# Substitutions in a minibinder against a methionine ABC transporter ATP-binding protein

The target was the methionine ABC transporter ATP-binding protein of Streptomyces curacoi.

Target sequence: MLRAHPLLLRELVERCETLRRRLASGGGAETRRQLEDVTYTLCVVTGTRQLDTALCGARQQLADAMTREQPLHR

Starting binder: SEPIERVLEEVAHQVSILKSIKKRNENISDEVMEEIVETLENVLRFQAERYGLSPEELEEVVKKFMDAFKKVLQ

Folding the sequences together gives this model.
């Protein structure tokens, strides 16, 4: 229940990264609120307390999953 | 705005996540989608507790989330 499916985890990480870049580039209160919401979700599913810790853990889990499954060549 | 309206905004964001996952993975099984939904529902319940929703308000929020999820699958 605390472990997210890799597809969910990938989506959450991408959204956090996009929103964080947008906020750094002058995003407003709506961008900040959206980042807070996605951060909370990512922290819950990774069992962590802070965004940077959550991103690090999520990236590690995604890298491990991709290594085991090996990317398919198109 | 009221606490329940804030949580319903979170529902909309979670539904957006589900839509993105479904579109990016057209052959994803209903079983995997249901697993992802269960994870997001648990997060939503933590969000509702954070905002202090009553049990009745929580039931309303979860129902709206699940109804929206059914549309994503169709």
């Amino acid at each position: 229940m605390l472990r997210a499916h890799p597809l969910l985890l990938r989506e959450l990480v991408e959204r956090c990264e996009t929103l964080r870049r947008r906020l750094a580039s002058g995003g407003g209160a709506e961008t900040r609120r959206q980042l807070e919401d996605v951060t909370y979700t990512l922290c819950v599913v990774t069992g962590t307390r802070q965004l940077d810790t959550a991103l690090c853990g999520a990236r590690q889990q995604l890298a491990d999953a991709m290594t085991r499954e090996q990317p398919l060549h198109r | 705005s009221e606490p329940i309206e804030r949580v319903l905004e979170e529902v909309a964001h979670q539904v957006s996540i589900l839509k993105s996952i479904k579109k990016r993975n057209e052959n994803i099984s209903d079983e995997v989608m249901e697993e992802i939904v269960e994870t997001l529902e648990n997060v939503l319940r933590f969000q509702a507790e954070r905002y202090g929703l009553s049990p009745e308000e929580l039931e309303e929020v979860v129902k709206k989330f699940m109804d929206a999820f059914k549309k994503v699958l169709q």

Nothing was measured experimentally; all structures and effects on binding were computed predictions.

## R6→K and I21→A

The binder substitutions R6→K and I21→A were predicted to be deleterious relative to the starting design, which was retained. In helix 1, I21 had rested against target L7, L8 and E11, whereas alanine only grazed E11. K6 shed a like-charge approach to target R33 but made no lasting contact. Lost hydrophobic packing probably outweighed any relief of repulsion.

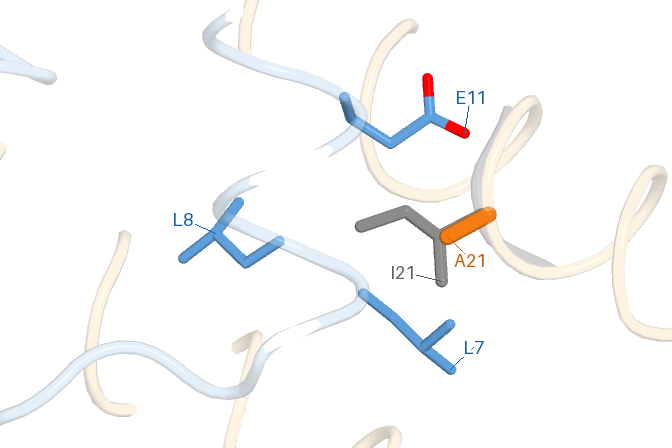
Binder I21→A beside target L7, L8 and E11, with the old side chain gray, the new one orange and target residues blue. In every panel, a dashed line is a polar contact in that particular model; the discussion ignores those that don't recur across predictions.

## I21→E and R50→E

Combining I21→E with R50→E was predicted to be strongly deleterious. The variant could not be placed reliably on the target, so its contacts were unknown. A carboxylate would plausibly be ill suited to target L7 and L8, although replacing R50, which had lain against target Y40 from helix 2, may also have mattered.

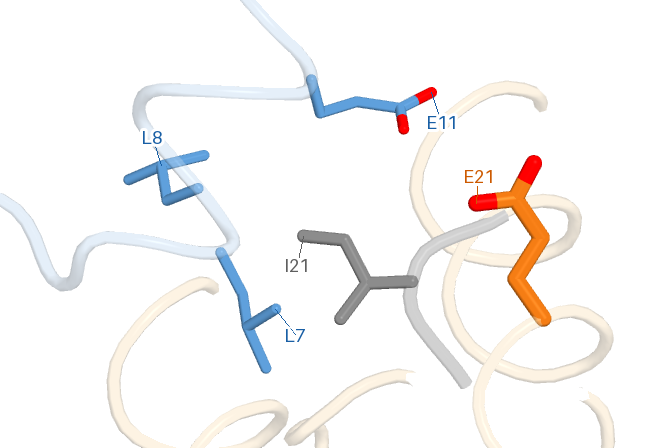
Binder I21→E, overlaid on the earlier design's pose, with target L7, L8 and E11.

## H13→R and Q14→N

H13→R and Q14→N, both in helix 1, were predicted to be beneficial, and this variant became the best design so far. H13 had only brushed target R15, while arginine lay against target D37 and formed a salt bridge with it. Position 14 made no steady contact before or after, leaving the new charge pair as the likelier cause.

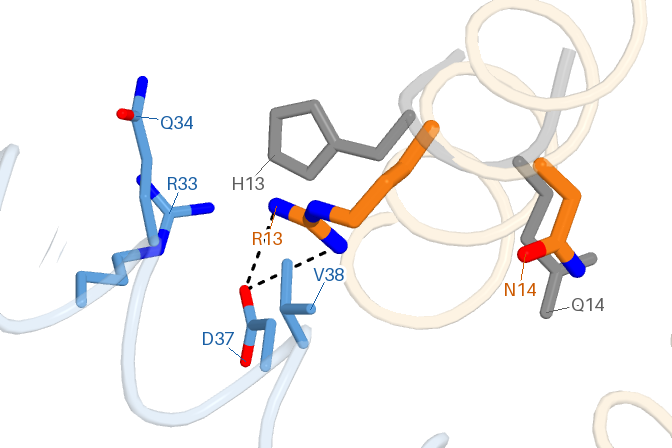
Binder H13→R and Q14→N with target R33, Q34, D37 and V38.

## N42→Q and P55→E

A beneficial effect was predicted for N42→Q with P55→E, and both were carried forward. Q42 in helix 2 touched target L2 as asparagine had, and binder T39 gained contact with that leucine. Position 55, in helix 3, made no lasting target contact. Closer packing around target L2 may have helped, but the contacts explained little.

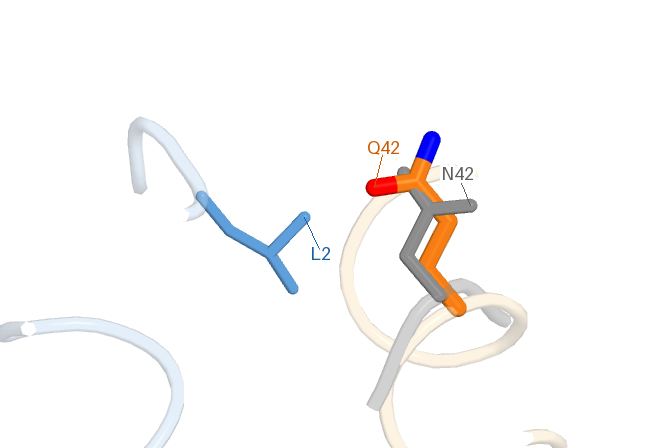
Binder N42→Q beside target L2.

## S16→H and R50→M

Against the best design so far, S16→H with R50→M was predicted to be deleterious. H16 still hydrogen-bonded to target R15, but the backbone hydrogen bond seen with serine disappeared. Methionine preserved the contact with target Y40, without arginine's charge. The small serine may have fitted R15 better than a ring did.

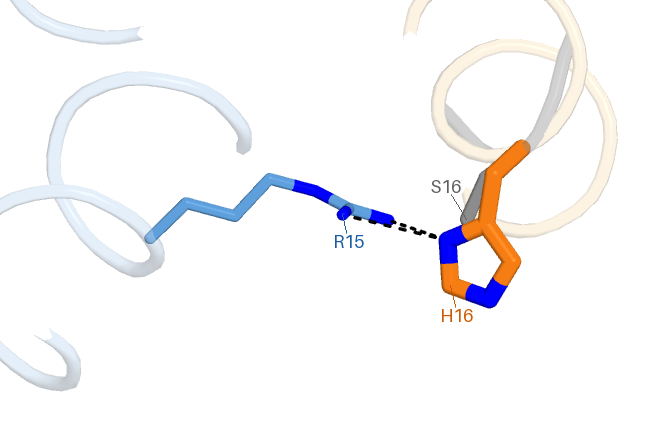
Binder S16→H beside target R15.

## R13→Y and R24→Y

The variant carrying R13→Y and R24→Y was predicted to be deleterious. Y13 leaned on target R15 instead of pairing with D37, and Y24 gave up salt bridges to target E11 and E14 for a glancing contact with H73. Binder S16 and I17 also lost hold of target R15. Either loss, of charge pairs or of neighboring contacts, could have contributed.

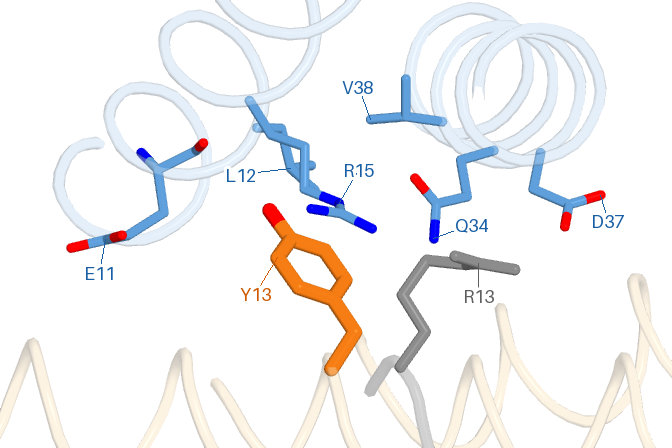
Binder R13→Y with target E11, R15 and D37 among the surrounding residues.

## I28→L and L40→H

For I28→L with L40→H, the predicted effect was strongly deleterious. Loop residue 28 still met target L7, and residue 40 in helix 2 still met target L8, but binder T39 and V43 parted from target L2 and V44, respectively. A polar ring in this hydrophobic patch may have unsettled helix 2.

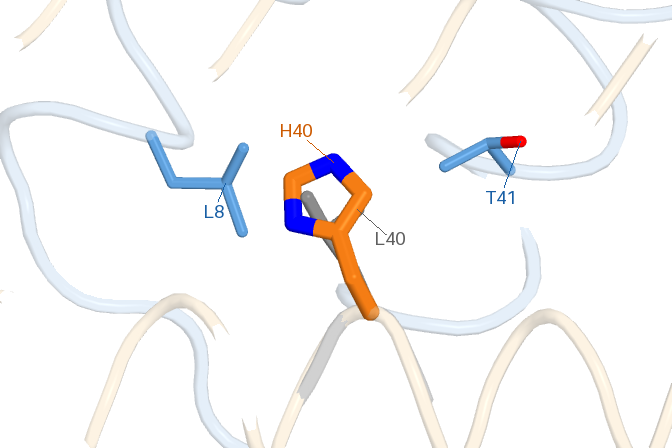
Binder L40→H with target L8 and T41.

## I17→Q and L40→V

I17→Q and L40→V together were predicted to be deleterious. I17 had lain against target E11 and R15; glutamine touched L8 and E11 instead, and binder S16 lost its hydrogen bonding to target R15. Valine still reached target L8. A more polar residue at 17 and a shorter one at 40 plausibly made a poorer hydrophobic fit.

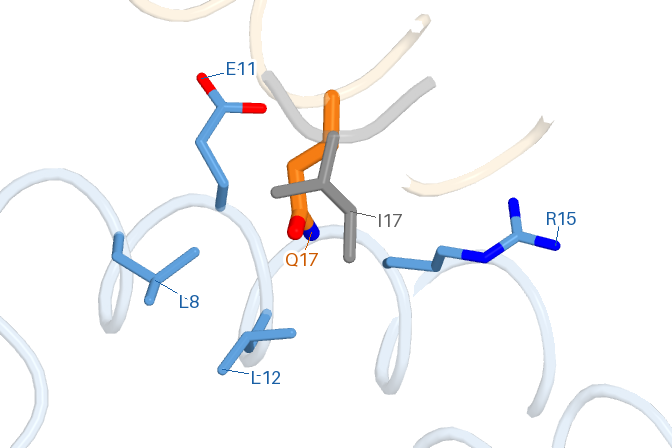
Binder I17→Q with target L8, E11, L12 and R15.

## N27→P and L40→R

Pairing N27→P with L40→R was predicted to be strongly deleterious. R40 kept the contact with target L8 and added a hydrogen bond to T41, which perhaps could not repay placing a charge among nonpolar side chains. Loop position 27 did not engage the target in either form, though proline could have strained the backbone.

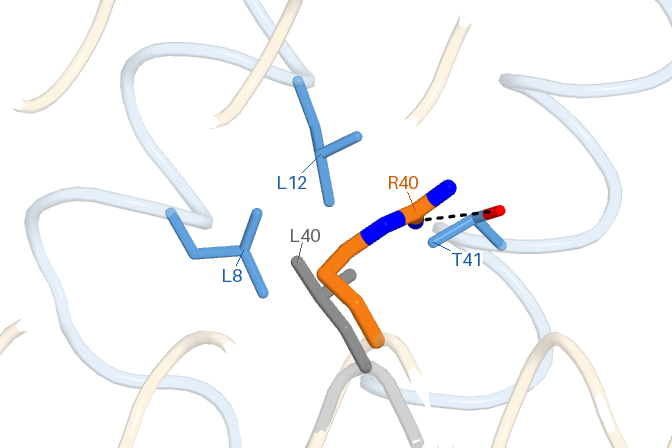
Binder L40→R with target L8, L12 and T41.

## R6→S and Q47→L

A deleterious effect was predicted for R6→S with Q47→L. In the best design so far, R6 formed a salt bridge with target D37 despite lying near R33, while serine made no stable contact. L47 sat against target Y40 as glutamine had. The missing salt bridge was a possible cause, though neither substitution was tested alone.

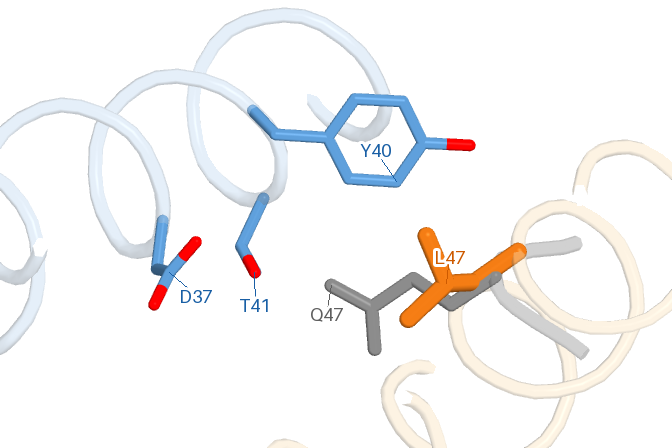
Binder Q47→L with target D37, Y40 and T41.

## S20→R and I36→G

S20→R with I36→G was predicted to be strongly deleterious. Arginine replaced a hydrogen bond to target E11 with salt bridges to E11 and E14, but binder S16 lost its bonding to target R15. I36 had covered target H5 and L8, whereas glycine scarcely reached L8. Glycine probably left a cavity and loosened helix 2, masking any gain from arginine.

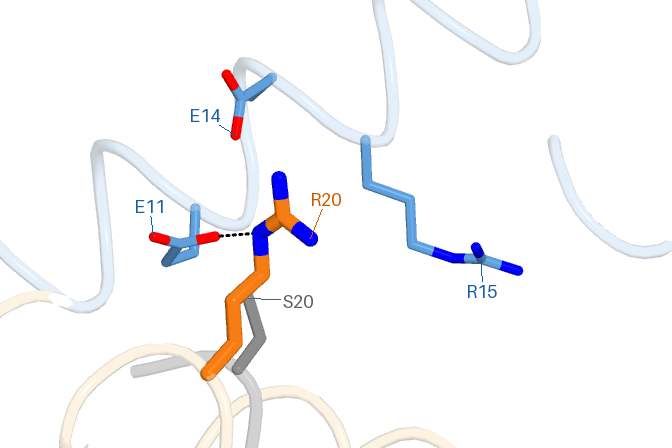
Binder S20→R with target E11, E14 and R15.

## I17→D and T39→I

The combination of I17→D and T39→I was predicted to be deleterious. Aspartate traded nonpolar packing for a salt bridge to target R15, but sat near the like-charged E11, and binder S16 no longer bonded to R15. I39 kept target L8 while exchanging L2 and A4 for R3. A site between opposite charges may suit an uncharged, aliphatic residue at 17.

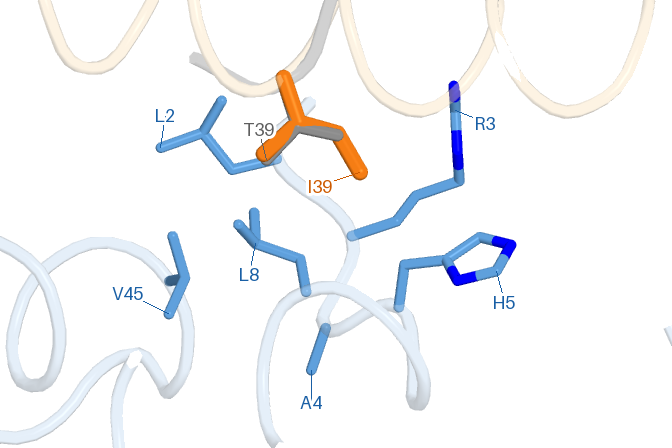
Binder T39→I with target L2, R3, A4, H5, L8 and V45.

## E9→L and L40→Y

With E9→L and L40→Y, the change was predicted to be strongly deleterious. Position 9 had no steady target contact in either design. Y40 still touched target L8, but binder T39 lost target L2 and binder S16 lost a hydrogen bond to target R15. Tyrosine may have been too bulky, consistent with a site fitted to leucine's size and nonpolar character.

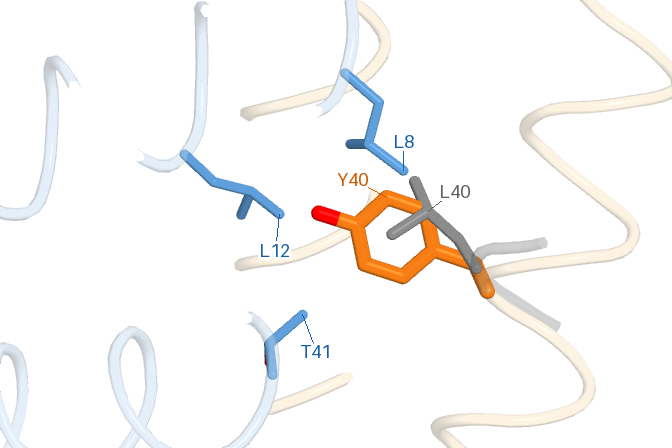
Binder L40→Y with target L8, L12 and T41.

## E10→F and R13→H

E10→F with R13→H was predicted to be beneficial, giving a new best design so far. E10 had placed a negative charge near target D37, whereas phenylalanine lay against D37 and Y40. The restored H13 replaced arginine's salt bridge to D37 with a hydrogen bond and also touched target Q34, while binder R6 gained a salt bridge to target E36. Less repulsion and broader packing plausibly acted together.

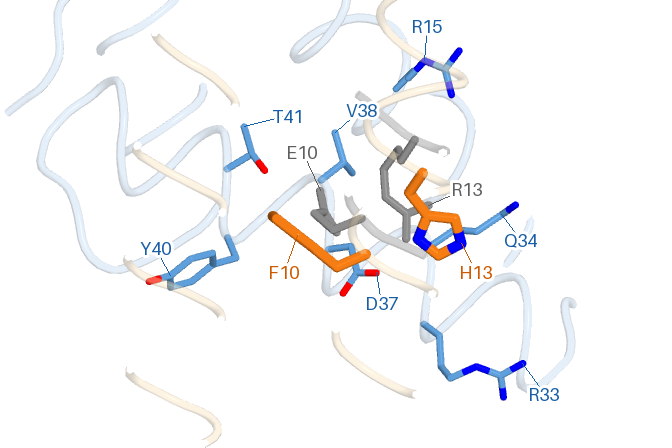
Binder E10→F and R13→H with target residues including Q34, D37 and Y40.

## F10→Y and R24→M

F10→Y and R24→M were predicted to be neutral together and were not adopted. Tyrosine stayed on target D37 and exchanged contact with Y40 for a hydrogen bond to T41. Methionine lost the salt bridges to target E11 and E14, but also the like-charge approach to target R10. These changes may have offset one another.

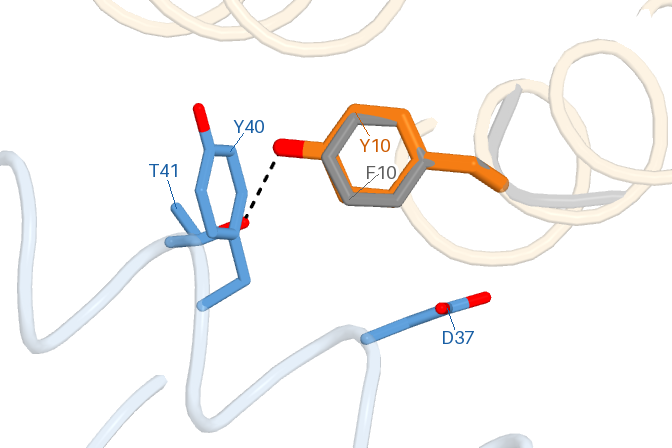
Binder F10→Y with target D37, Y40 and T41.

## E9→W and F10→A

The predicted effect of E9→W with F10→A was neutral, leaving the best design so far unchanged. Tryptophan lay against target R33 without the salt bridge that E9 now made there, and alanine kept only a faint contact with target D37. Binder H13 gained target V38. The contacts did not clearly explain why losing F10 was tolerated, though tryptophan may have compensated.

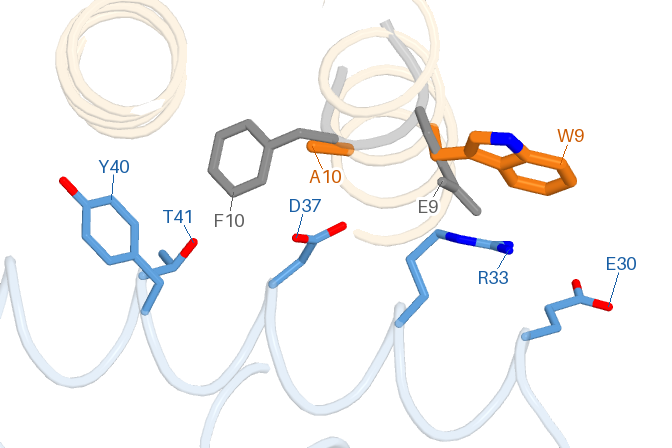
Binder E9→W and F10→A with target E30, R33, D37, Y40 and T41.

## E9→S and R50→K

Introducing E9→S and R50→K was predicted to be deleterious. Serine lost the packing and salt bridge with target R33, lysine hardly reached target Y40, and binder R6 lost its pairing with target E36. A new backbone hydrogen bond between binder Q47 and target Y40 apparently did not make up for the shorter side chains.

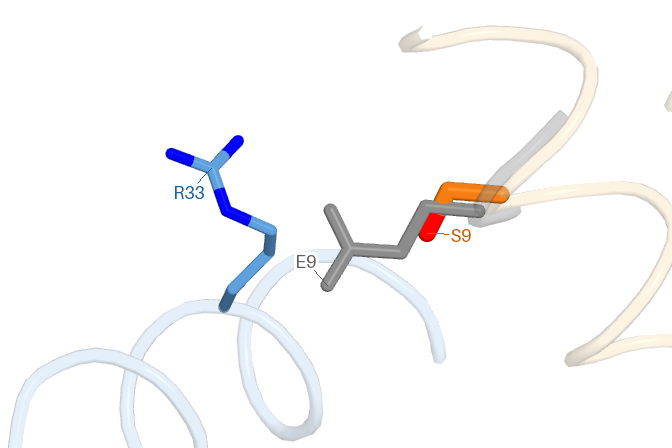
Binder E9→S beside target R33.

## The final design and the target's preferences

The best design overall carried E10→F, Q14→N, N42→Q and P55→E, with position 13 returned to histidine. Together these were predicted to be strongly beneficial relative to the start, and the interface was modelled with confidence.

Final binder: SEPIERVLEFVAHNVSILKSIKKRNENISDEVMEEIVETLEQVLRFQAERYGLSEEELEEVVKKFMDAFKKVLQ

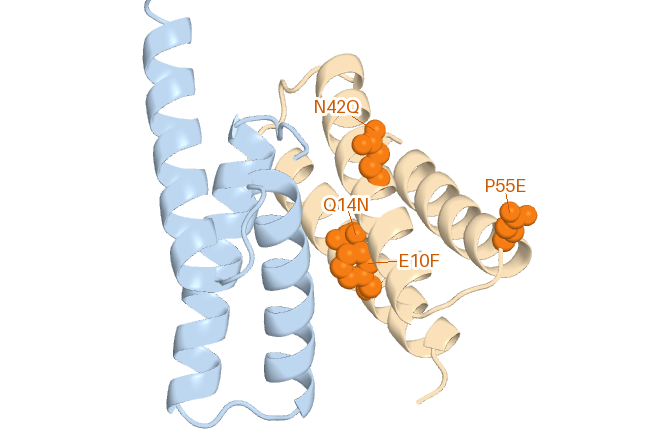
The final complex, with the target pale blue, the binder pale orange and side chains differing from the start as orange spheres.

The predictions favored aliphatic binder residues I21, I36 and L40 over the patch around target L7 and L8. Variants that shrank them or introduced charge or a polar ring all fared worse, although substitutions always came in pairs, so individual roles remained inferences. Beside target E11 and R15, the favored arrangement was a small hydrogen-bonding S16 next to a nonpolar I17.

Around target R33, E36 and D37, the predictions favored a basic R6, a residue at 9 long enough to reach R33, an uncharged residue at 10 and a hydrogen-bonding H13. Binder V43, F46, Q47 and R50 covered target Y40 and V44, and every variant replacing R50 fared worse. Additional salt bridges did not rescue variants that gave up hydrophobic packing at binder I17 or I36.